How does an antibody grip a surface where small polar groups, charges and hydrophobic side chains lie side by side? This site on a bacterial DUF4143 domain-containing protein spreads all three across two loops and a helix, and any polar group buried there needs a partner to replace water.

Target: MVNFILENAEGKVVGIEVKASSTVTGRDFKGLHALSEAIGKRFHRGIVLYTGTENIPFGKYLHALPVSYLWTYGTKKQNRK

Starting antibody Fv: VH: QVQLKESGPGLVAPSQSLSITCTVSGFSLTSYNVNWVRQPPGKGLEWLGMIDSGGTTDYNSALKSRLSISKDNSKSQVFLKMNSLHTDDTARYYCARVSKFSADYWGQGTTLTVSS VL: DIQMTQSPASLSASVGETVTITCRASGNIYKFVAWYQQKQGKSPQLLVYYASNLADGVPSRFSGSGSGTQYSLKINSLQPEDFGSYYCQHSYDTERTFGGGTKLEIK

The two are predicted to dock like this:
């Protein structure tokens, strides 16, 4: 289940999952894969925010990013409710 | 230099308990996860479990009732405990650092023999 | 639980040949697979992560590929030091299971 969906004026979509753990598995991207399949070319990026320290790209479109990135990066692009 | 080194008892009797210590250097246990993996003589690799940087553990479900993984971040040590040993638990036991969902550095392993 | 079926279990080849080892996952693992080499008497070493990324220091004659349920490790121009065992491992689920291994023997 994707926690946040961000959409720009052109209809491009970023999906964000949040995990309160430093352990991430490929299953944590399942909701992002489902979103990508549902919206096709509108899918821009899928992000899992987690409590680990590595910024990990998985191909062009999927990332695992530290939740600390929200305040060290200086932007709020990966919002959390 | 990233290094991991396992230290254990070598020989243990059946029904007793195993305690193995993995001592790490060159990285912080608060930044990386650590896997435990074993290899019986002449056989393949078996994942035992993992402890993440925050201290959360996951275990091989077939062994979960007998396994406990813990760590001491200040001593740079990860601990594997296994209860109720069988002769089938005879193996080489490894700890390994996890980066990018993969075990990128491994210890040399320590051999456990379970025999009466 | 995702099970990894690795084939072949053993393989003999000559120096200079190209060999391919495969792993089949029991469900889609979305490229969350790593490959390891274990030389006799030594610890495993990471070769490939996320299906196709070479680990640091790994010779370019190694390559990984695949998607969905089927993944491969290819060794071009086999060298004498490539003798040993090879294992795949998924990281799609909590249980990070290994394939059964492939023993590569150099003729």
């Amino acid at each position: 289940m994707v926690n946040f969906i961000l959409e720009n004026a052109e209809g491009k979509v970023v999906g964000i999952e949040v995990k309160a753990s430093s352990t991430v598995t490929g299953r944590d991207f399942k909701g992002l894969h489902a979103l990508s399949e549902a919206i096709g070319k509108r899918f821009h990026r899928g992000i899992v925010l987690y409590t680990g320290t590595e910024n990990i790209p998985f191909g062009k479109y999927l990332h695992a990013l530290p939740v600390s990135y929200l305040w060290t990066y200086g932007t709020k692009k990966q919002n959390r409710k | 230099q990233v290094q991991l080194k396992e230290s254990g008892p070598g020989l243990v009797a059946p029904s007793q308990s195993l305690s193995i210590t993995c001592t790490v250097s060159g990285f912080s246990l608060t930044s990386y996860n650590v896997n435990w993996v074993r290899q019986p003589p002449g056989k393949g690799l078996e994942w035992l479990g993992m402890i993440d940087s925050g201290g959360t553990t996951d275990y091989n479900s077939a062994l979960k009732s007998r396994l406990s993984i813990s760590k001491d971040n200040s001593k740079s040590q990860v601990f594997l405990k296994m209860n109720s040993l069988h002769t089938d638990d005879t193996a080489r036991y490894y700890c390994a650092r996890v980066s990018k969902f993969s075990a990128d550095y491994w210890g040399q392993g320590t051999t456990l023999t379970v025999s009466s | 639980d995702i099970q990894m079926t690795q084939s072949p279990a053993s393989l003999s080849a000559s120096v200079g040949e190209t060999v391919t080892i495969t792993c089949r996952a029991s469900g889609n693992i979305y490229k969350f697979v790593a490959w390891y080499q274990q030389k006799q008497g030594k610890s495993p070493q990471l070769l490939v992560y996320y299906a196709s990324n070479l680990a640091d220091g790994v010779p370019s004659r190694f390559s990984g590929s695949g998607s969905g349920t089927q993944y491969s490790l290819k060794i071009n121009s086999l060298q004498p030091e490539d003798f040993g065992s090879y294992y795949c491992q998924h990281s799609y689920d909590t249980e990070r299971t290994f394939g059964g291994g492939t023993k590569l023997e150099i003729k």

Binder residues carry H: or L: for the heavy or light chain, and target residues have no prefix. Numbering is sequential along each chain. All structures and binding outcomes here are computed, not measured.

## Mutant 1: H:S31Q/L:Y30L

H:S31 hydrogen-bonds to T53 through its backbone, and L:Y30 rests on H33. Does H:S31Q/L:Y30L deserve priority over the starting design?

Yes, predicted binding rises, and this becomes the running best. H:Q31 keeps the bond and also packs against T53, while L:L30 still meets H33. Glutamine's reach may help, but either substitution could be responsible.

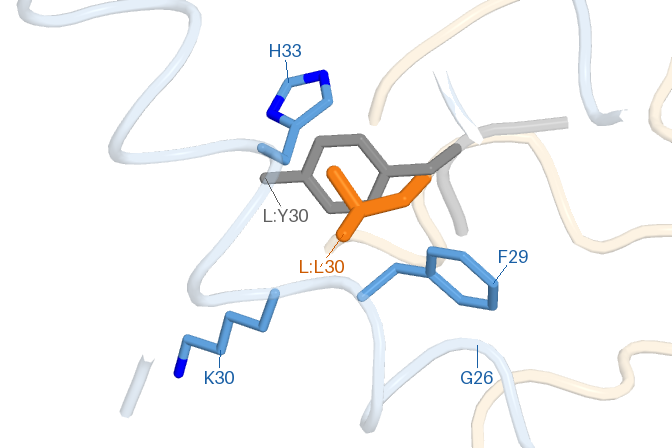
L:Y30L near G26, F29, K30 and H33, with the old side chain gray, the new one orange and the target blue. Throughout, dashed lines are the polar contacts of just the one model drawn; a bond that most other predictions lack is treated as absent in the text.

## Mutant 2: H:D58T

H:D58 only grazes T23. How would you characterise the effect of H:D58T?

Predicted binding improves, so the substitution stays. Threonine makes no lasting target contact, leaving the gain unexplained.

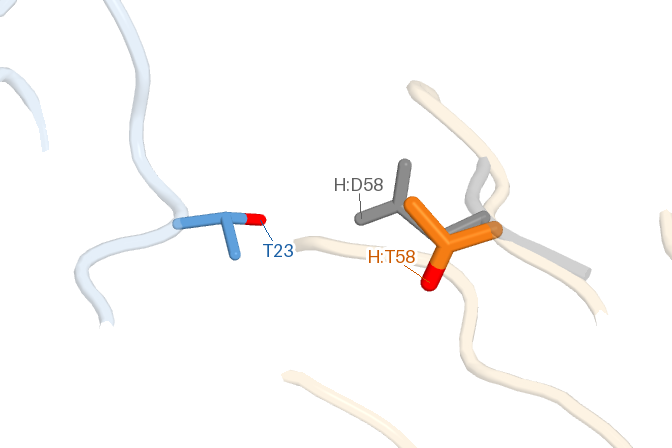
H:D58T near T23.

## Mutant 3: L:L30D

L:L30 now lies against K30 and H33. Is L:L30D a neutral change?

No, it is predicted to be detrimental and is dropped. Aspartate keeps H33 but loses K30, and the backbone bond from L:Y92 to G26 disappears. Despite lysine's positive charge, nonpolar packing seems more useful here than an acid.

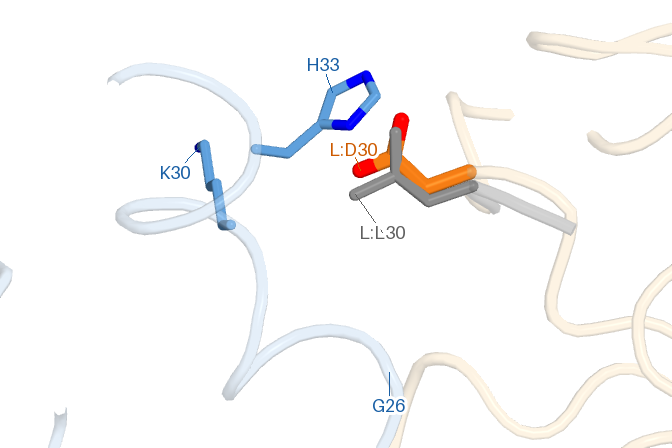
L:L30D near G26, K30 and H33.

## Mutant 4: H:F101Y/L:L30Y

H:F101 nestles among V24, T25, F29, I56 and F58, while L:L30 meets K30 and H33. Is H:F101Y/L:L30Y a tighter or looser binder than the running best?

Far looser, by prediction, so neither substitution stays. H:Y101 loses T25 and F29, and L:Y30 loses K30, although the H:S53 backbone gains a bond to S22. A hydroxyl may be costly in this hydrophobic patch, but its effect is not isolated.

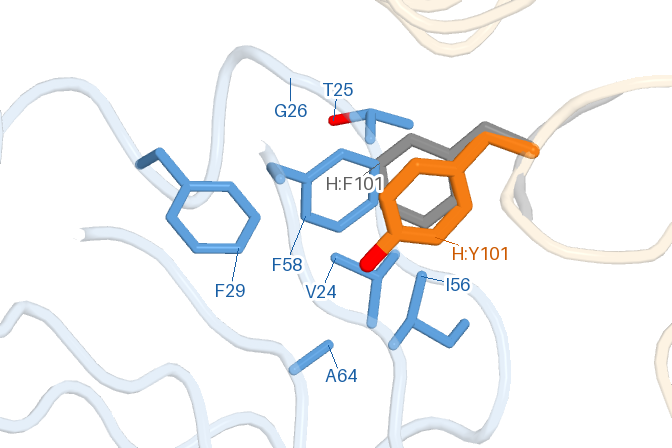
H:F101Y among V24, T25, F29, I56 and F58.

## Mutant 5: L:L30Y/L:Y92G

L:Y92 packs against G26 and R27, and its backbone bonds to both and to T25. L:L30 touches K30 and H33. Does L:L30Y/L:Y92G tighten or loosen the complex?

It greatly loosens the modelled complex and is discarded. L:Y30 spreads over G26, R27, K30 and H33, but L:G92 keeps only the R27 bond, and H:F101 loses T25 and F29. Glycine removes the ring and probably makes this light-chain loop more flexible.

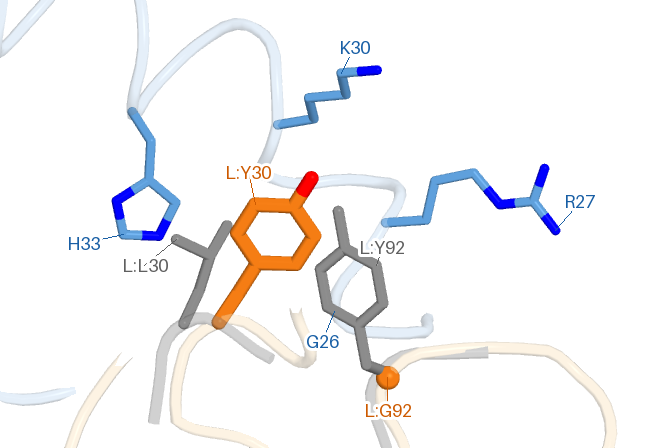
L:L30Y/L:Y92G near G26, R27, K30 and H33.

## Mutant 6: H:S99L/L:T94E

H:S99 hydrogen-bonds to E54, and L:T94 brushes T25. Is H:S99L/L:T94E a better binder than the running best?

No, it is predicted to be poorer and is set aside. Leucine cannot replace serine's hydrogen bond, and the H:K100 backbone also lets go of E54. L:E94 still only brushes T25, so depriving E54 of partners is the likelier cause.

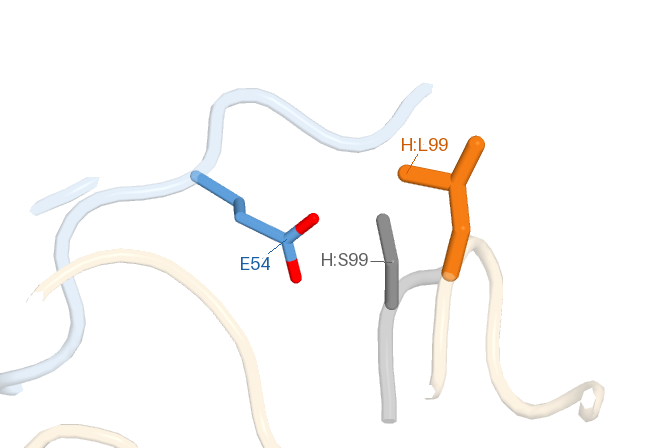
H:S99L beside E54.

## Mutant 7: L:Y50W

L:Y50 leans on F58. Should you prioritize L:Y50W when choosing binders to make?

There is no particular reason to: predicted binding is about the same, and tyrosine stays. Tryptophan reaches G59 as well as F58, but either ring apparently serves.

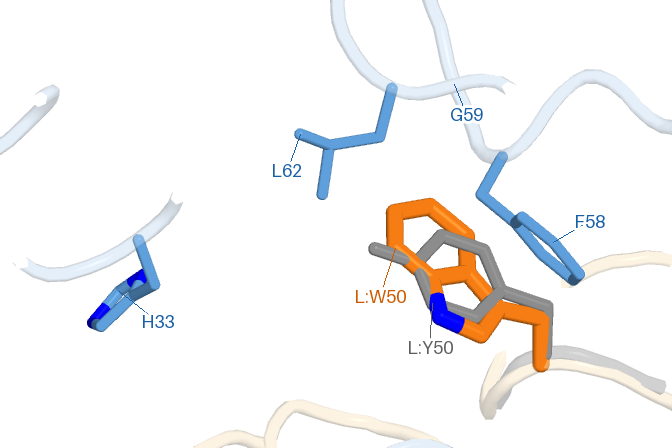
L:Y50W near H33, F58, G59 and L62.

## Mutant 8: H:V98H

H:V98, in CDR-H3, scarcely reaches E54. What does H:V98H do to binding?

It impairs predicted binding, so valine remains. Histidine is just as peripheral to E54, but H:F101 loses F29. The larger, more polar side chain may disturb the loop they share.

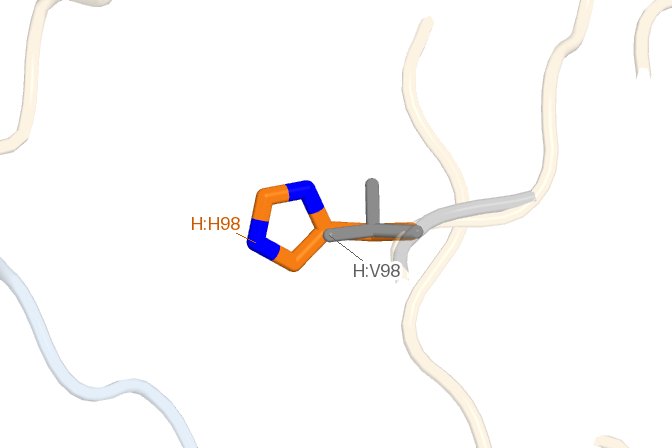
H:V98H, with no target residue close enough to draw.

## Mutant 9: L:F32S

L:F32 covers G26, F29 and F58. Is L:F32S neutral for binding?

No, it is predicted to be beneficial and joins the running best. Serine merely skims G26 and F58, H:F101 loses F29, and L:Y92 loses its G26 bond. However, H:K100 now reaches P57 and L:L30 reaches F58. Removing the ring may let neighbouring loops settle more comfortably.

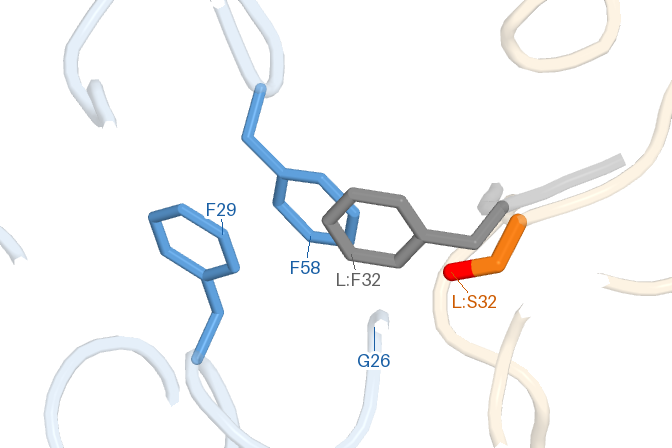
L:F32S near G26, F29 and F58.

## Mutant 10: H:K100Y/L:L30H

H:K100 lies along I56 and P57, its backbone bonded to E54. L:L30 touches K30, H33 and F58. Would H:K100Y/L:L30H bind more tightly or more loosely?

Much more loosely, the prediction says, and it is rejected. No reliable arrangement of the complex emerges, so contacts cannot tell us which substitution matters.

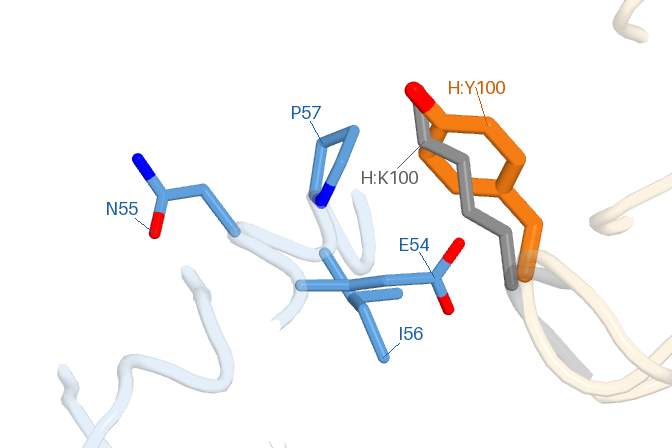
H:K100Y near E54, N55, I56 and P57.

## Mutant 11: H:F101K/L:L30Y

H:F101 contacts V24, T25, I56 and F58, while L:L30 spans K30, H33 and F58. Does H:F101K/L:L30Y tighten or loosen the modelled complex?

It loosens it severely, and the running best stands. The predicted placement is too uncertain to read contacts from. Burying lysine's charge among hydrophobic residues is a plausible cost, though L:L30Y may contribute.

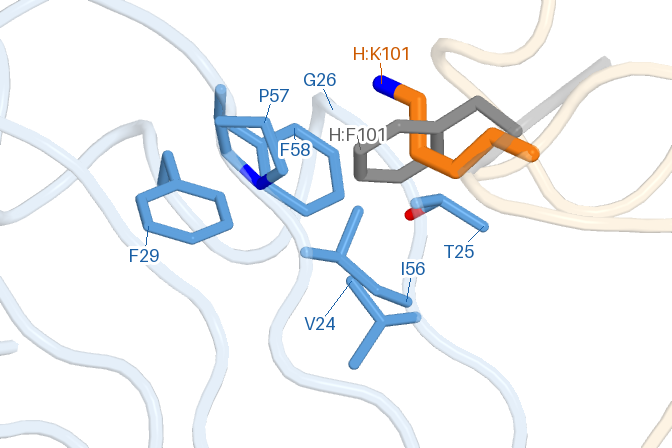
H:F101K among V24, T25, F29, I56 and F58.

## Mutant 12: H:N33T/H:F101M

H:N33 lightly touches S22 and T23, and H:F101 sits against V24, T25, I56 and F58. Does H:N33T/H:F101M bind better than the running best?

Yes, it is the better predicted binder, and both substitutions carry forward. Methionine keeps phenylalanine's partners, while H:T33 has no persistent contact. Backbone bonds form from H:S53 to S22 and L:Y92 to G26. Meanwhile H:M50 loses T23, H:K100 loses I56, and L:Y92 loses its T25 bond. A flexible hydrophobe may fit well, but the credit cannot be divided.

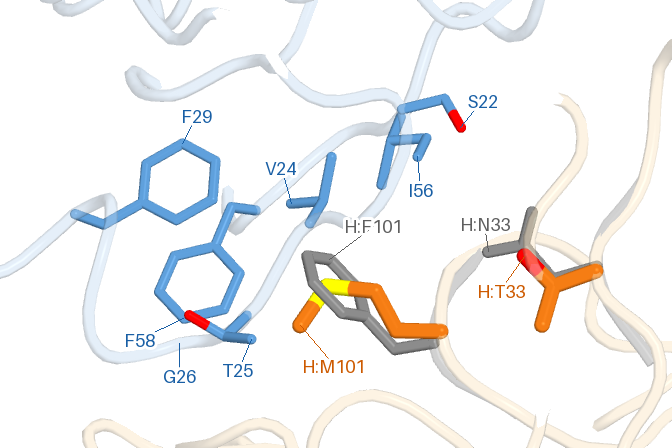
H:N33T/H:F101M near S22, V24, T25, I56 and F58.

## Mutant 13: H:G54P/L:L30Y

The H:G54 backbone bonds to S22, and L:L30 meets K30, H33 and F58. Is H:G54P/L:L30Y worth prioritizing?

No, predicted binding falls, and it is dropped. Proline, which has no amide hydrogen, loses the S22 bond. H:D52 stops packing on S22, H:S53 loses a bond to it, and L:Y30 misses F58. Losses at either site could outweigh the T25 bond that L:Y92 regains.

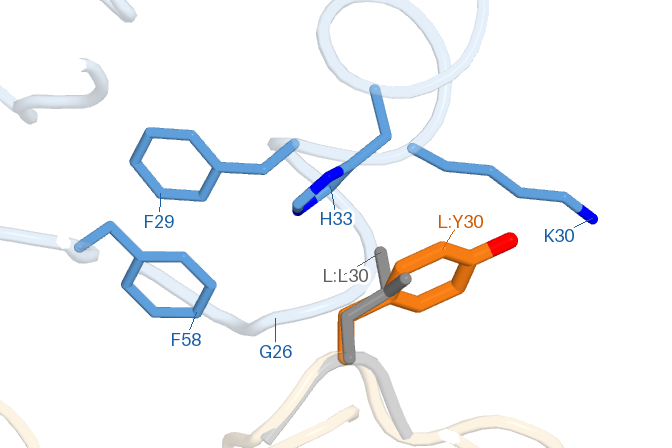
L:L30Y near G26, F29, K30, H33 and F58.

## Mutant 14: L:S32Q

L:S32 hardly touches G26 and F58. How does binding respond to L:S32Q?

Predicted binding is impaired, so serine stays. Glutamine packs against both residues, but H:K100 loses P57. As with phenylalanine, bulk here seems to hinder the fit nearby.

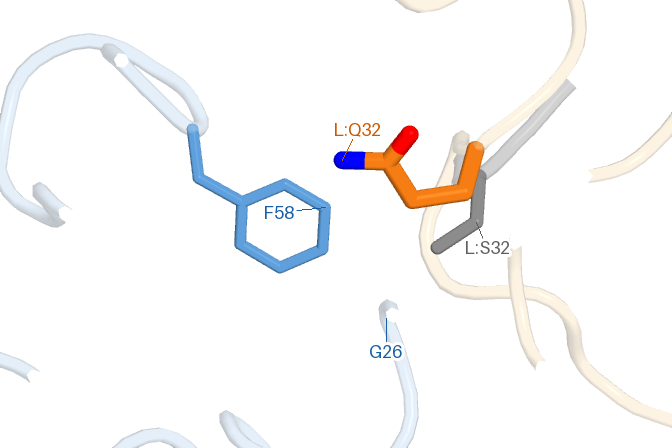
L:S32Q near G26 and F58.

## Mutant 15: H:Q31R

H:Q31 rests on T53 and bonds to it through its backbone. Is H:Q31R a neutral change?

Yes, it is predicted to be about neutral, and glutamine is kept. Arginine makes the same contacts, suggesting that its charge adds little.

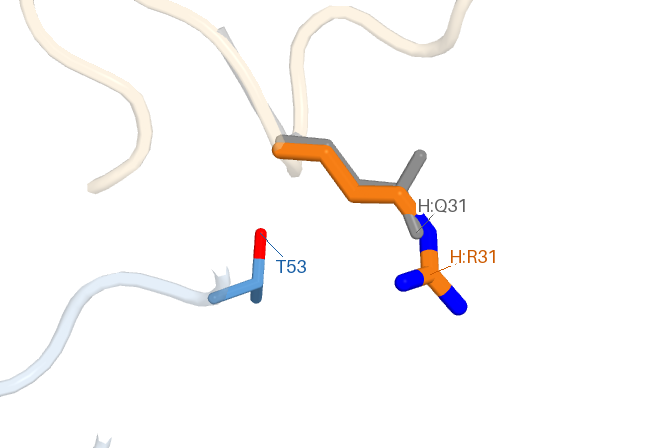
H:Q31R beside T53.

## Mutant 16: L:L30Y/L:S32F

L:L30 contacts K30, H33 and F58, while L:S32 grazes G26 and F58. Is L:L30Y/L:S32F, which restores both starting residues, tighter or looser than the running best?

Looser in the model, so it is not kept. L:F32 covers G26, F29 and F58 again, but L:Y30 holds only H33. H:K100 trades P57 for I56, H:M101 loses I56, and L:Y50 loses G59. The rings may crowd their neighbours out of position.

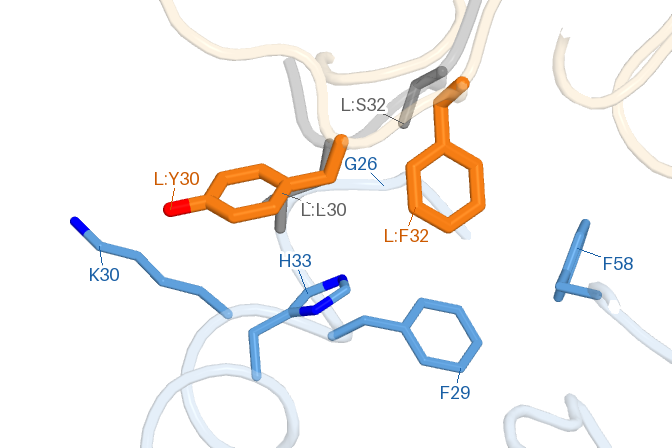
L:L30Y/L:S32F near G26, F29, K30, H33 and F58.

## What the target wants

The overall best is mutant 12, carrying H:S31Q/H:N33T/H:D58T/H:F101M/L:Y30L/L:F32S. It is predicted to bind far better than the starting design, with a confidently modelled interface.

Final design: VH: QVQLKESGPGLVAPSQSLSITCTVSGFSLTQYTVNWVRQPPGKGLEWLGMIDSGGTTTYNSALKSRLSISKDNSKSQVFLKMNSLHTDDTARYYCARVSKMSADYWGQGTTLTVSS VL: DIQMTQSPASLSASVGETVTITCRASGNILKSVAWYQQKQGKSPQLLVYYASNLADGVPSRFSGSGSGTQYSLKINSLQPEDFGSYYCQHSYDTERTFGGGTKLEIK

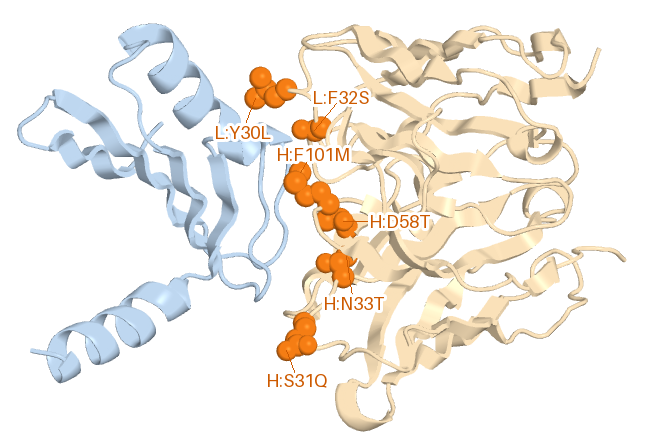
The final complex, with the target pale blue, the binder pale orange and side chains that differ from the start as orange spheres.

The predictions favor a nonpolar side chain at H:101, methionine or phenylalanine, against V24, I56 and F58. Around it they favor leucine at L:30, a small serine at L:32 and an aromatic ring at L:50, with L:Y92 lying against G26 and R27. Glutamine and arginine serve about equally at H:31.

The favored design also satisfies the target's polar groups. H:D52, H:S53 and H:G54 bond to S22, while H:S99 and the H:K100 backbone hold E54. L:S91 and L:Y92 pair with the helix backbone, L:R96 bonds to the V24 backbone, and L:D93 forms a salt bridge with R27.

Single substitutions argue against aspartate at L:30, bulk at L:32 and histidine at H:98. Less certainly, since they occur only in pairs, the predictions also disfavor a hydroxyl or positive charge at H:101, rings at L:30 or H:100, leucine at H:99, glutamate at L:94, proline at H:54 and glycine at L:92. On this surface, they favor side chains that leave their neighbours room to fit.